Redesigning a Helical Minibinder Against a DUF4262 Domain-Containing Protein

The target is a DUF4262 domain-containing protein, and the binder is a small helical protein of 83 residues. Every structure and every binding outcome described here was computed; none was measured at the bench.

Target sequence: MEKIKAGIEHYGWYVIQVLEDDNNPPFGYSIGLFETFGHPEVLIVGLKLELIHSLINIIGEQIRNGETFQESHFYSDILTNYQCYFTSVNPESYNDYVYQAINYYNESNFPLLQYIYPTVKGIYPWEAEWPEEIAYLQPILGKSPYA

Starting design: NEDDEEVIDEIFDLADAILDGEVDEETAEEKLEEMKELIFKFDREDRQNMWTIVFLMVELNLDISESIEELLYDFLEEVEENI

Here is the predicted structure of the unmutated complex.
């Protein structure tokens, strides 16, 4: 907890990285985007932890610079020439993913977005063409565009 | 700007060519060196962004050989060390 508090005070947010296990892909999330900027925290599932860390920091710097990302929206300018989607994470999923954020805020009513990435060909996990080999890596923890 | 977008597109086209799996090791090395030269013309923030995108492209491609994969991860490590 002291490292998290210090990171938030120094940088504006802290990135939690969680290793994969037998049943779960790796994932990571921010703590502090809500306290520092009033912006939802960000969760990313199913990528290497270094990549998740870099993505959250890129998103965090854009938020620091005045960007606001909303649920149920596609964005094409967070990463140059690479699309993404944000969905609001269902409250039922908070305890499975963002335990340290719940501890930091002393409750689970802070807003949380999942950053959802497509394949390089623009195929999203809710599409039938999403590769079967990686289907387990990116569960969709909120509403998709078609639901 | 528009000139930067053309260079960025070239970087990603080179990455795509390697990831299609139709190049040999020597050709992949040549393309990676060209990508590195292009990336290092940009500032730190843009280099970080491009590194992240190429890393994502590598992570989501399932059909590359082990030797090409090693070259790609070596490249990613080298770029990261010099960001």
């Amino acid at each position: 907890m002291e490292k998290i508090k210090a990171g938030i005070e120094h940088y504006g947010w802290y990135v939690i990285q969680v290793l994969e296990d037998d049943n779960n892909p790796p994932f990571g999330y921010s703590i502090g985007l809500f306290e520092t900027f009033g912006h939802p925290e960000v969760l990313i599932v199913g990528l290497k932890l270094e990549l998740i860390h870099s993505l959250i920091n890129i998103i965090g710097e854009q938020i620091r610079n005045g960007e606001t990302f909303q649920e149920s929206h596609f964005y094409s300018d967070i990463l140059t020439n690479y699309q993404c989607y944000f969905t609001s994470v269902n409250p039922e999923s908070y305890n499975d993913y963002v335990y340290q954020a719940i501890n930091y805020y002393n409750e689970s009513n802070f807003p949380l977005l999942q950053y959802i990435y497509p394949t390089v060909k623009g195929i999203y996990p809710w599409e039938a063409e999403w590769p079967e080999e990686i289907a387990y890596l990116q569960p969709i923890l909120g509403k998709s565009p078609y639901a | 700007n528009e000139d930067d977008e053309e260079v960025i597109d070239e970087i990603f086209d080179l990455a795509d060519a390697i990831l299609d799996g139709e190049v040999d090791e020597e050709t992949a090395e040549e393309k990676l060196e060209e990508m590195k030269e292009l990336i290092f013309k940009f500032d730190r923030e843009d280099r970080q962004n491009m590194w992240t995108i190429v890393f994502l492209m590598v992570e989501l491609n399932l059909d590359i050989s082990e030797s090409i994969e090693e070259l790609l991860y070596d490249f990613l490590e080298e770029v990261e060390e010099n960001i």

In the starting model, the binder's third helix lay across a target surface built from one helix (E50 to Q62) and several loops. Binder L56 sat in a greasy pocket formed by target L47, L51 and Y82. One side of it was flanked by F55, on target K48, E50 and L51, and by E59, which paired its charge with K48. Further along, L60 covered Y117 and T119, and L62 reached P131, E133 and I134. Binder Q48, W51 and T52 gathered around target S54, and I53 rested on L79 and T80. M57 touched V120. From the first helix, D9 hydrogen-bonded to N81, while E80 on the fourth helix sat near the like-charged E50.

1. The first round combined D9T and M57L. In the starting design, D9 hydrogen-bonded to target N81 and M57 packed against V120. The double mutant was a poorer predicted binder than the starting design, which remained the running best. No dependable model of the new interface emerged, so the new contacts are unknown. Threonine is shorter than aspartate and uncharged, which may have cost the N81 interaction, but the two substitutions cannot be separated.

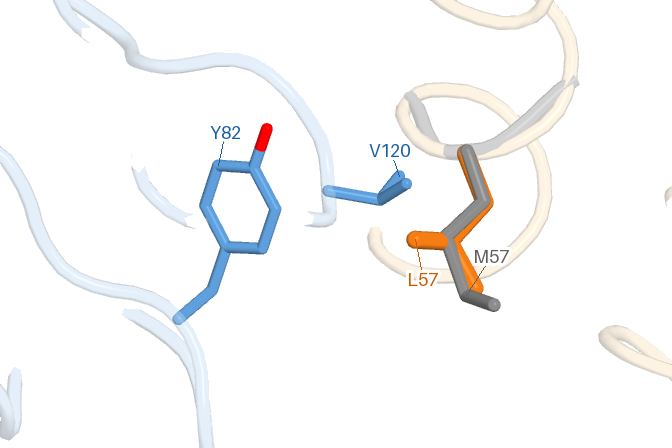
Close-up of M57L near target Y82 and V120, with the old side chain in gray, the new one in orange and the target in blue. These views use one predicted model apiece and draw its polar contacts as dashes; the text follows the consensus of the predictions, so the two can differ.

2. Next came N49W with L56W. N49 made only light contact with target I58 and L79, whereas L56 was buried against L47, L51 and Y82. The pair was predicted to be severely damaging, and the starting design was kept. The placement of both tryptophans was too uncertain to read contacts from. A likely reason is bulk, since an indole is much larger than either side chain it replaced, though the fault could lie at one position or both.

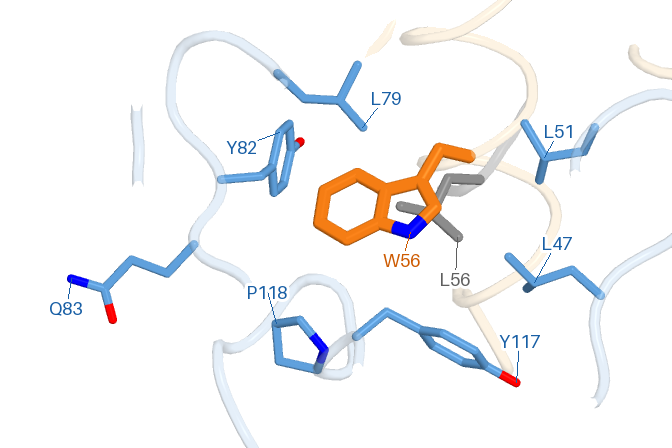
Close-up of L56W, drawn with target L47, L51, L79, Y82, Q83, Y117 and P118.

3. The third round changed a single residue, L56V, in the same pocket of target L47, L51 and Y82. It scored far below the running best, which did not change. The modelled pose was again too unsure to describe. Valine is nonpolar like leucine but shorter, so it probably filled the pocket less well. As the only change made, it ties the large predicted loss to this position.

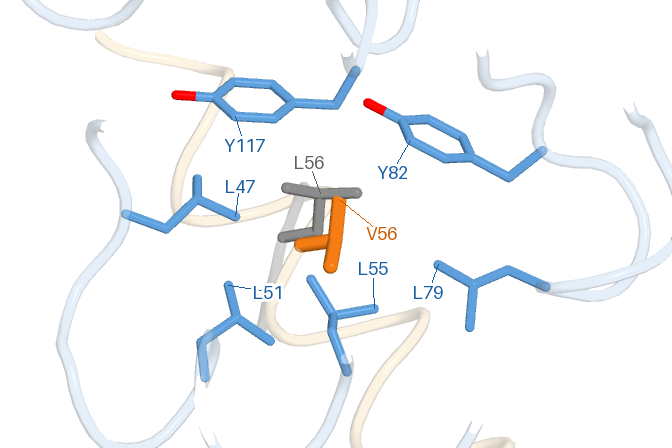
Close-up of L56V, drawn with target L47, L51, L55, L79, Y82 and Y117.

4. I53M followed, at a helix 3 position where isoleucine packed on target L79 and T80. This substitution was predicted to be tolerated: it performed about level with the running best and was not carried forward. M53 made only glancing contact with L79 and T80, while binder F12, on the first helix, now packed on N81. That new contact may have offset the looser fit at position 53.

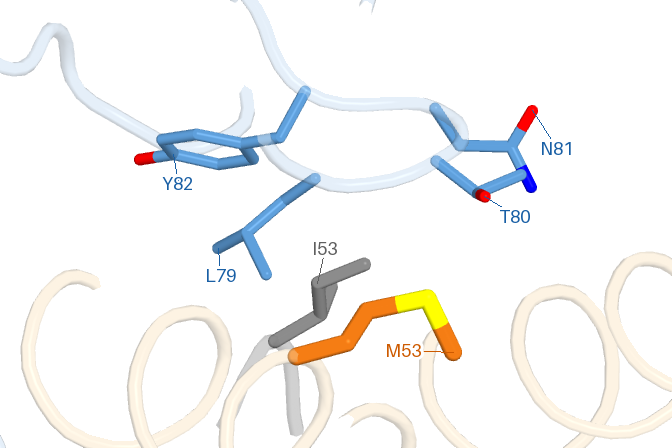
Close-up of I53M, drawn with target L79, T80, N81 and Y82.

5. Two neighbors changed together in this round, E59Q and L60G. E59 packed on target K48 and L51 and formed a salt bridge with K48; L60 packed on Y117 and T119. The combination underperformed badly in silico, leaving the running best in place. No reliable interface was modelled. Glutamine has no charge to pair with K48, and glycine has no side chain to cover Y117, so either loss might contribute; this round alone cannot say which mattered more.

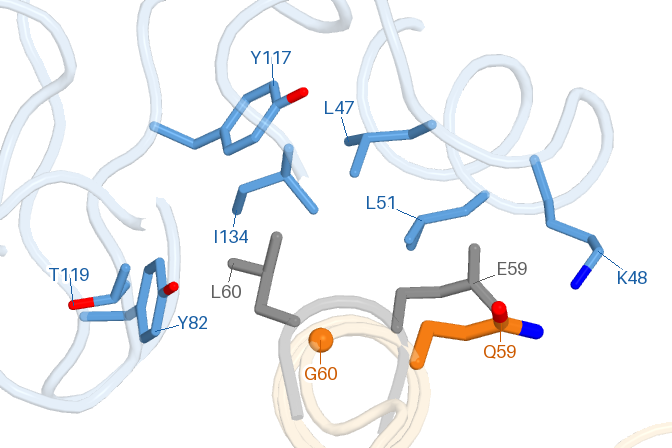
E59Q and L60G laid onto the earlier design's pose, with target L47, K48, L51, Y82, Y117, T119 and I134.

6. I53S and L56D were introduced together. I53 packed on target L79 and T80, and L56 on L47, L51 and Y82. Binding was predicted to weaken drastically, and the starting design stayed the running best. The model gave no trustworthy position for the new side chains. Placing a charged aspartate among leucines is the likelier problem, although the serine was never examined alone.

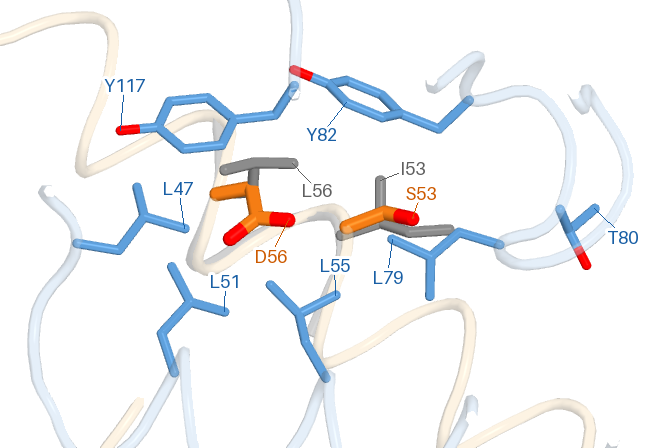
L56D and I53S laid onto the earlier design's pose, with target L47, L51, L55, L79, T80, Y82 and Y117.

7. F55W replaced one aromatic residue with another where phenylalanine packed on target K48, E50 and L51. The variant scored below the running best, a clear loss though not among the largest, and was set aside. Its contacts could not be assigned with confidence. Aromatic character was retained, so the larger size of tryptophan is a plausible cause.

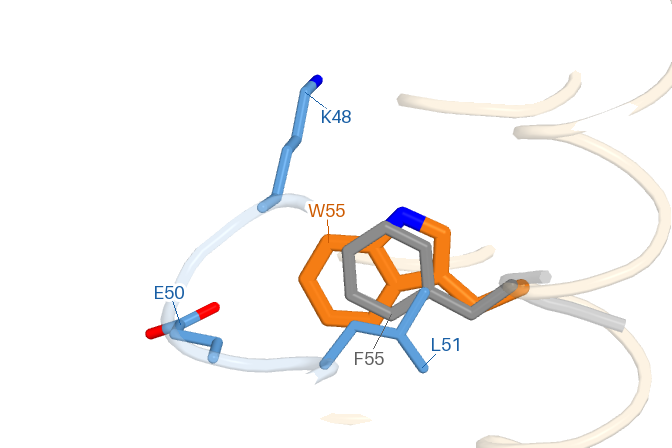
Close-up of F55W, drawn with target K48, E50 and L51.

8. This round paired L60A with E80D. L60 covered target Y117 and T119, while E80 lay close to E50, a negative charge near a negative charge. Together they were predicted to be highly damaging, so the running best was unchanged. The resulting interface was not resolved convincingly. Aspartate keeps the charge of glutamate, whereas alanine gives up most of leucine's nonpolar bulk; that makes L60A the more likely culprit, without proving it.

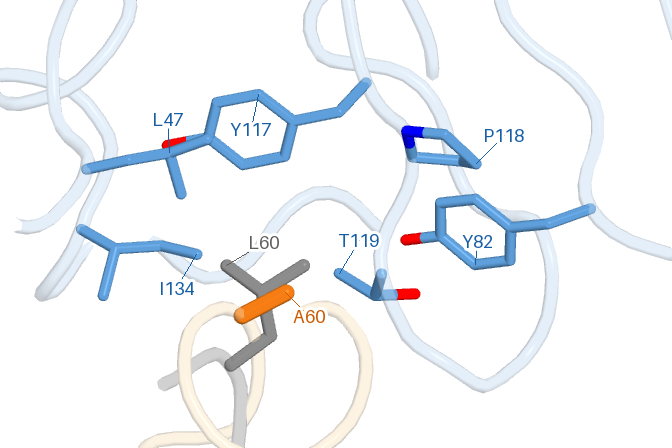
Close-up of L60A, drawn with target L47, Y82, Y117, P118, T119 and I134.

9. F55L and L60K came as a pair. F55 packed on target K48, E50 and L51, and L60 on Y117 and T119. The double mutant was a far poorer predicted binder, and the starting design was retained. Once more, no firm set of contacts could be read. Lysine puts a positive charge where a nonpolar side chain had been, and leucine removes the aromatic ring at 55; their shares of the loss are unknown.

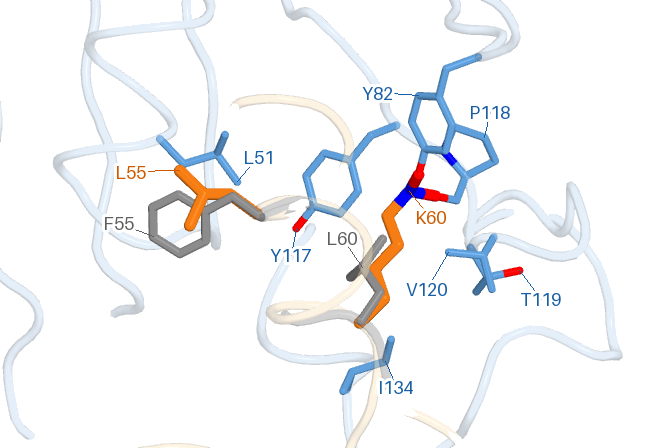
Close-up of L60K and F55L, drawn with target L51, Y82, Y117, P118, T119, V120 and I134.

10. N49Q was combined with F55I. N49 still made only slight contact with target I58 and L79, and F55 packed on K48, E50 and L51. The pair was predicted to weaken binding, plainly rather than drastically, and was not adopted. Its interface model was too doubtful for contacts to be listed. Isoleucine lacks the flat ring of phenylalanine, which may have reduced packing on L51, but a contribution from glutamine cannot be excluded.

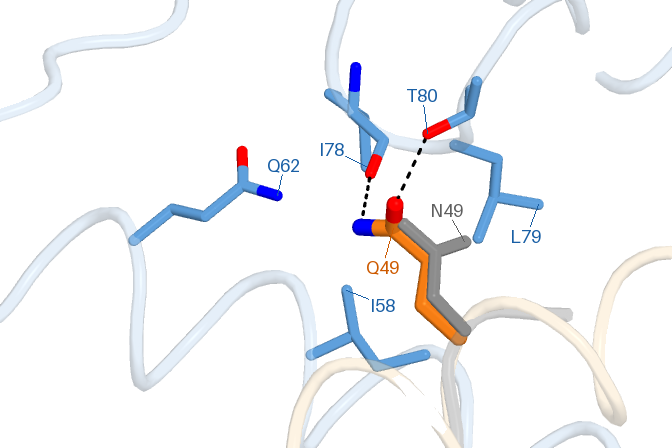
Close-up of N49Q, drawn with target I58, Q62, I78, L79 and T80.

11. T52A and S65D were made together. T52 hydrogen-bonded to target S54 and packed on S54, L55 and I58; S65, in a loop, had no lasting contact with the target. This variant outperformed the starting design by a wide margin in silico and became the running best, so both substitutions were carried forward. A52 lay lightly against L51, L55, I58 and L79. The N49 side chain now hydrogen-bonded to the backbone of I78 and T80, and L56 also reached Y117, while E59 lost its salt bridge with K48 and its packing on L51. Small, nonpolar alanine may suit this greasy patch better than threonine. D65 still touched nothing steadily, so its share is unclear.

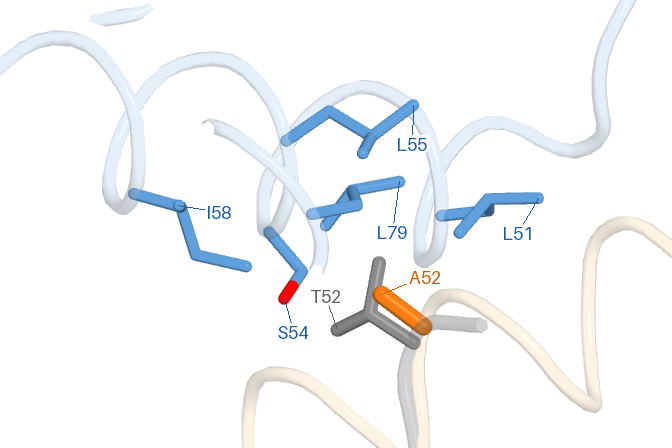
Close-up of T52A, drawn with target L51, S54, L55, I58 and L79.

12. Built on that design, I53T altered the residue that packed on target L79 and T80. It was predicted to be advantageous, a clear further gain, and I53T joined the running best. T53 packed on N81 instead, F12 packed on T80 and N81, and W51 gained contact with E50. In exchange, L56 lost Y117 and binder Y73 lost K48. Threonine is more polar than isoleucine, which may suit it better to a position beside the polar N81.

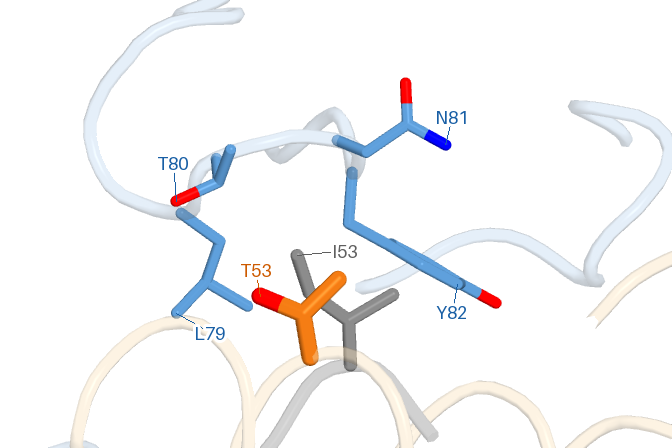
Close-up of I53T, drawn with target L79, T80, N81 and Y82.

13. L60F enlarged the side chain that packed on target Y117 and T119. The result fell far below the running best, which was kept. F60 held both contacts and added L47 and I134, and L56 regained Y117. However, L62 lost I134, E59 lost K48, and binder E45 came close to the like-charged E61. The extra bulk probably disturbed its surroundings, so touching more of the target did not mean better predicted binding.

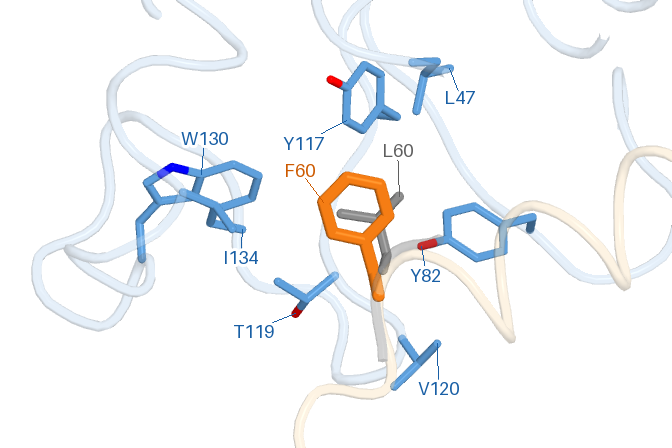
Close-up of L60F, drawn with target L47, Y82, Y117, T119, V120, W130 and I134.

14. N49Y and L56M were combined next. N49 packed on target L79 and hydrogen-bonded to T80 and to the backbone of I78 and T80; L56 packed on L47, L51 and Y82. Predicted binding dropped sharply, and the running best stood. Y49 kept its T80 hydrogen bonds but lost the one to I78, and M56 kept its pocket and added L79. T53 no longer packed on N81, and E80 moved out of range of E50. These modest shifts do not readily explain so large a loss, nor show which substitution caused it.

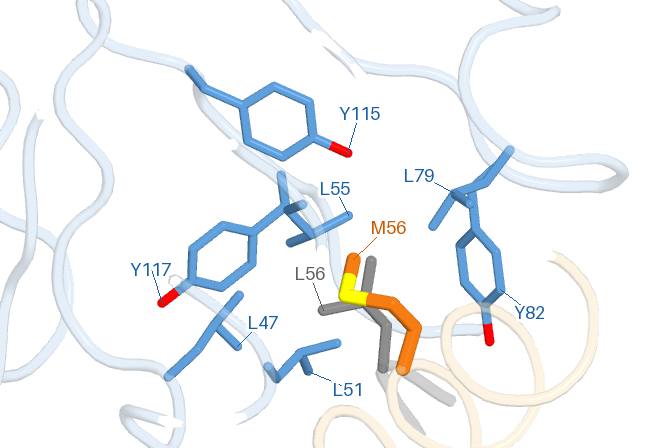
Close-up of L56M, drawn with target L47, L51, L55, L79, Y82, Y115 and Y117.

15. E59V removed a charge. In the running best, E59 packed on target K48 and was again modelled in a salt bridge with it. The substitution made no appreciable difference to predicted binding and was not carried forward. V59 still packed on K48, though the salt bridge was gone and L60 lost T119. The charge pair therefore seems to contribute little here, perhaps because valine preserves nonpolar contact with the lysine's chain.

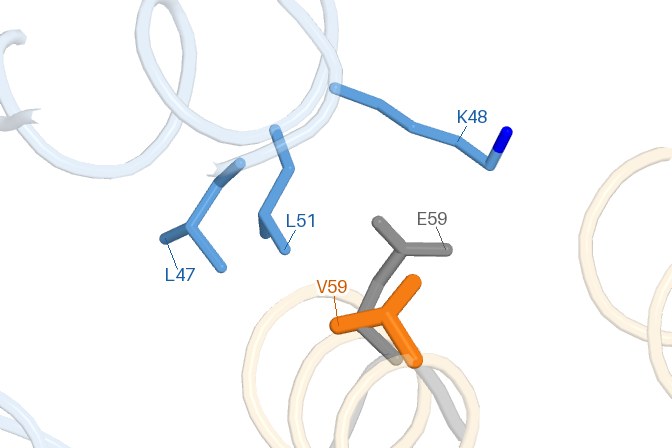
Close-up of E59V, drawn with target L47, K48 and L51.

16. N49K replaced the asparagine that packed on target L79 and hydrogen-bonded to T80 and to the backbone of I78 and T80. It scored level with the running best, which was left as it was. K49 kept only the L79 packing. Elsewhere M50 packed on T80, T53 hydrogen-bonded to the T80 backbone and L56 touched Y117, while F12 and T53 lost N81 and L60 lost T119. The new contacts may have made up for the lost hydrogen bonds.

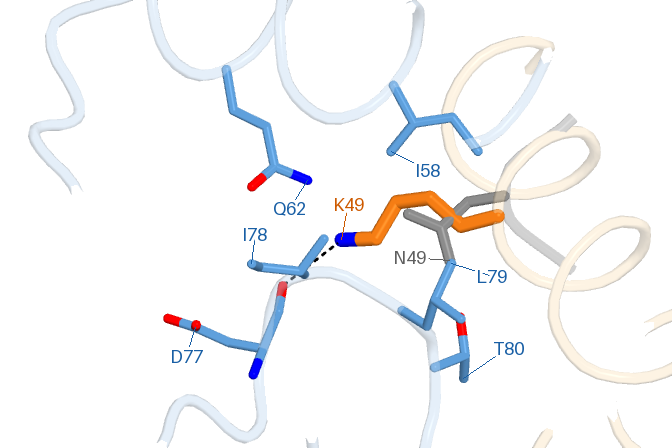
Close-up of N49K, drawn with target I58, Q62, D77, I78, L79 and T80.

The best design overall was the one reached with I53T: the starting sequence plus T52A, S65D and I53T. It is predicted to bind far better than the starting design, with a confidently modelled interface.

Final design: NEDDEEVIDEIFDLADAILDGEVDEETAEEKLEEMKELIFKFDREDRQNMWATVFLMVELNLDIDESIEELLYDFLEEVEENI

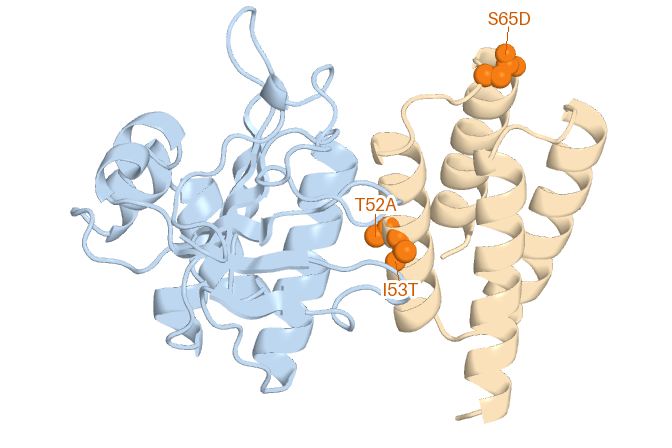
The whole final complex, with the target in pale blue, the binder in pale orange and the side chains that differ from the start as orange spheres.

What this target appears to want is a well-fitted nonpolar ridge along the binder's third helix. The predictions favor leucine at 56, in the pocket of target L47, L51 and Y82: valine alone was very costly, and tryptophan, aspartate and methionine all appeared in failing pairs. They also favor leucine at 60, against Y117 and T119. Phenylalanine alone was very costly there, and glycine, alanine and lysine fared badly in combination. Phenylalanine is favored at 55, beside K48 and L51; tryptophan alone was worse, while the evidence against leucine and isoleucine comes only from pairs.

Around this ridge, the predictions favor small or modestly polar side chains. Threonine at 53, near N81, was a clear gain, whereas methionine brought none. Alanine at 52, facing L55 and I58, came with the largest gain, though S65D was made at the same time. At 49, asparagine and lysine scored alike, so its hydrogen bonds near I78 and T80 look replaceable. The E59 salt bridge with K48 also looks dispensable, since valine did as well. Keeping D9 and M57 is the cautious choice, as their only replacements were tested together and did worse. L62, against P131 and I134, was never varied, so its importance remains open.

The main things to avoid are poorly fitting side chains at 56 and 60, whether too short or too bulky, and probably charge at either position. Nor should added contacts be taken as improvement in themselves: L60F touched more of the target and was still predicted to bind far worse.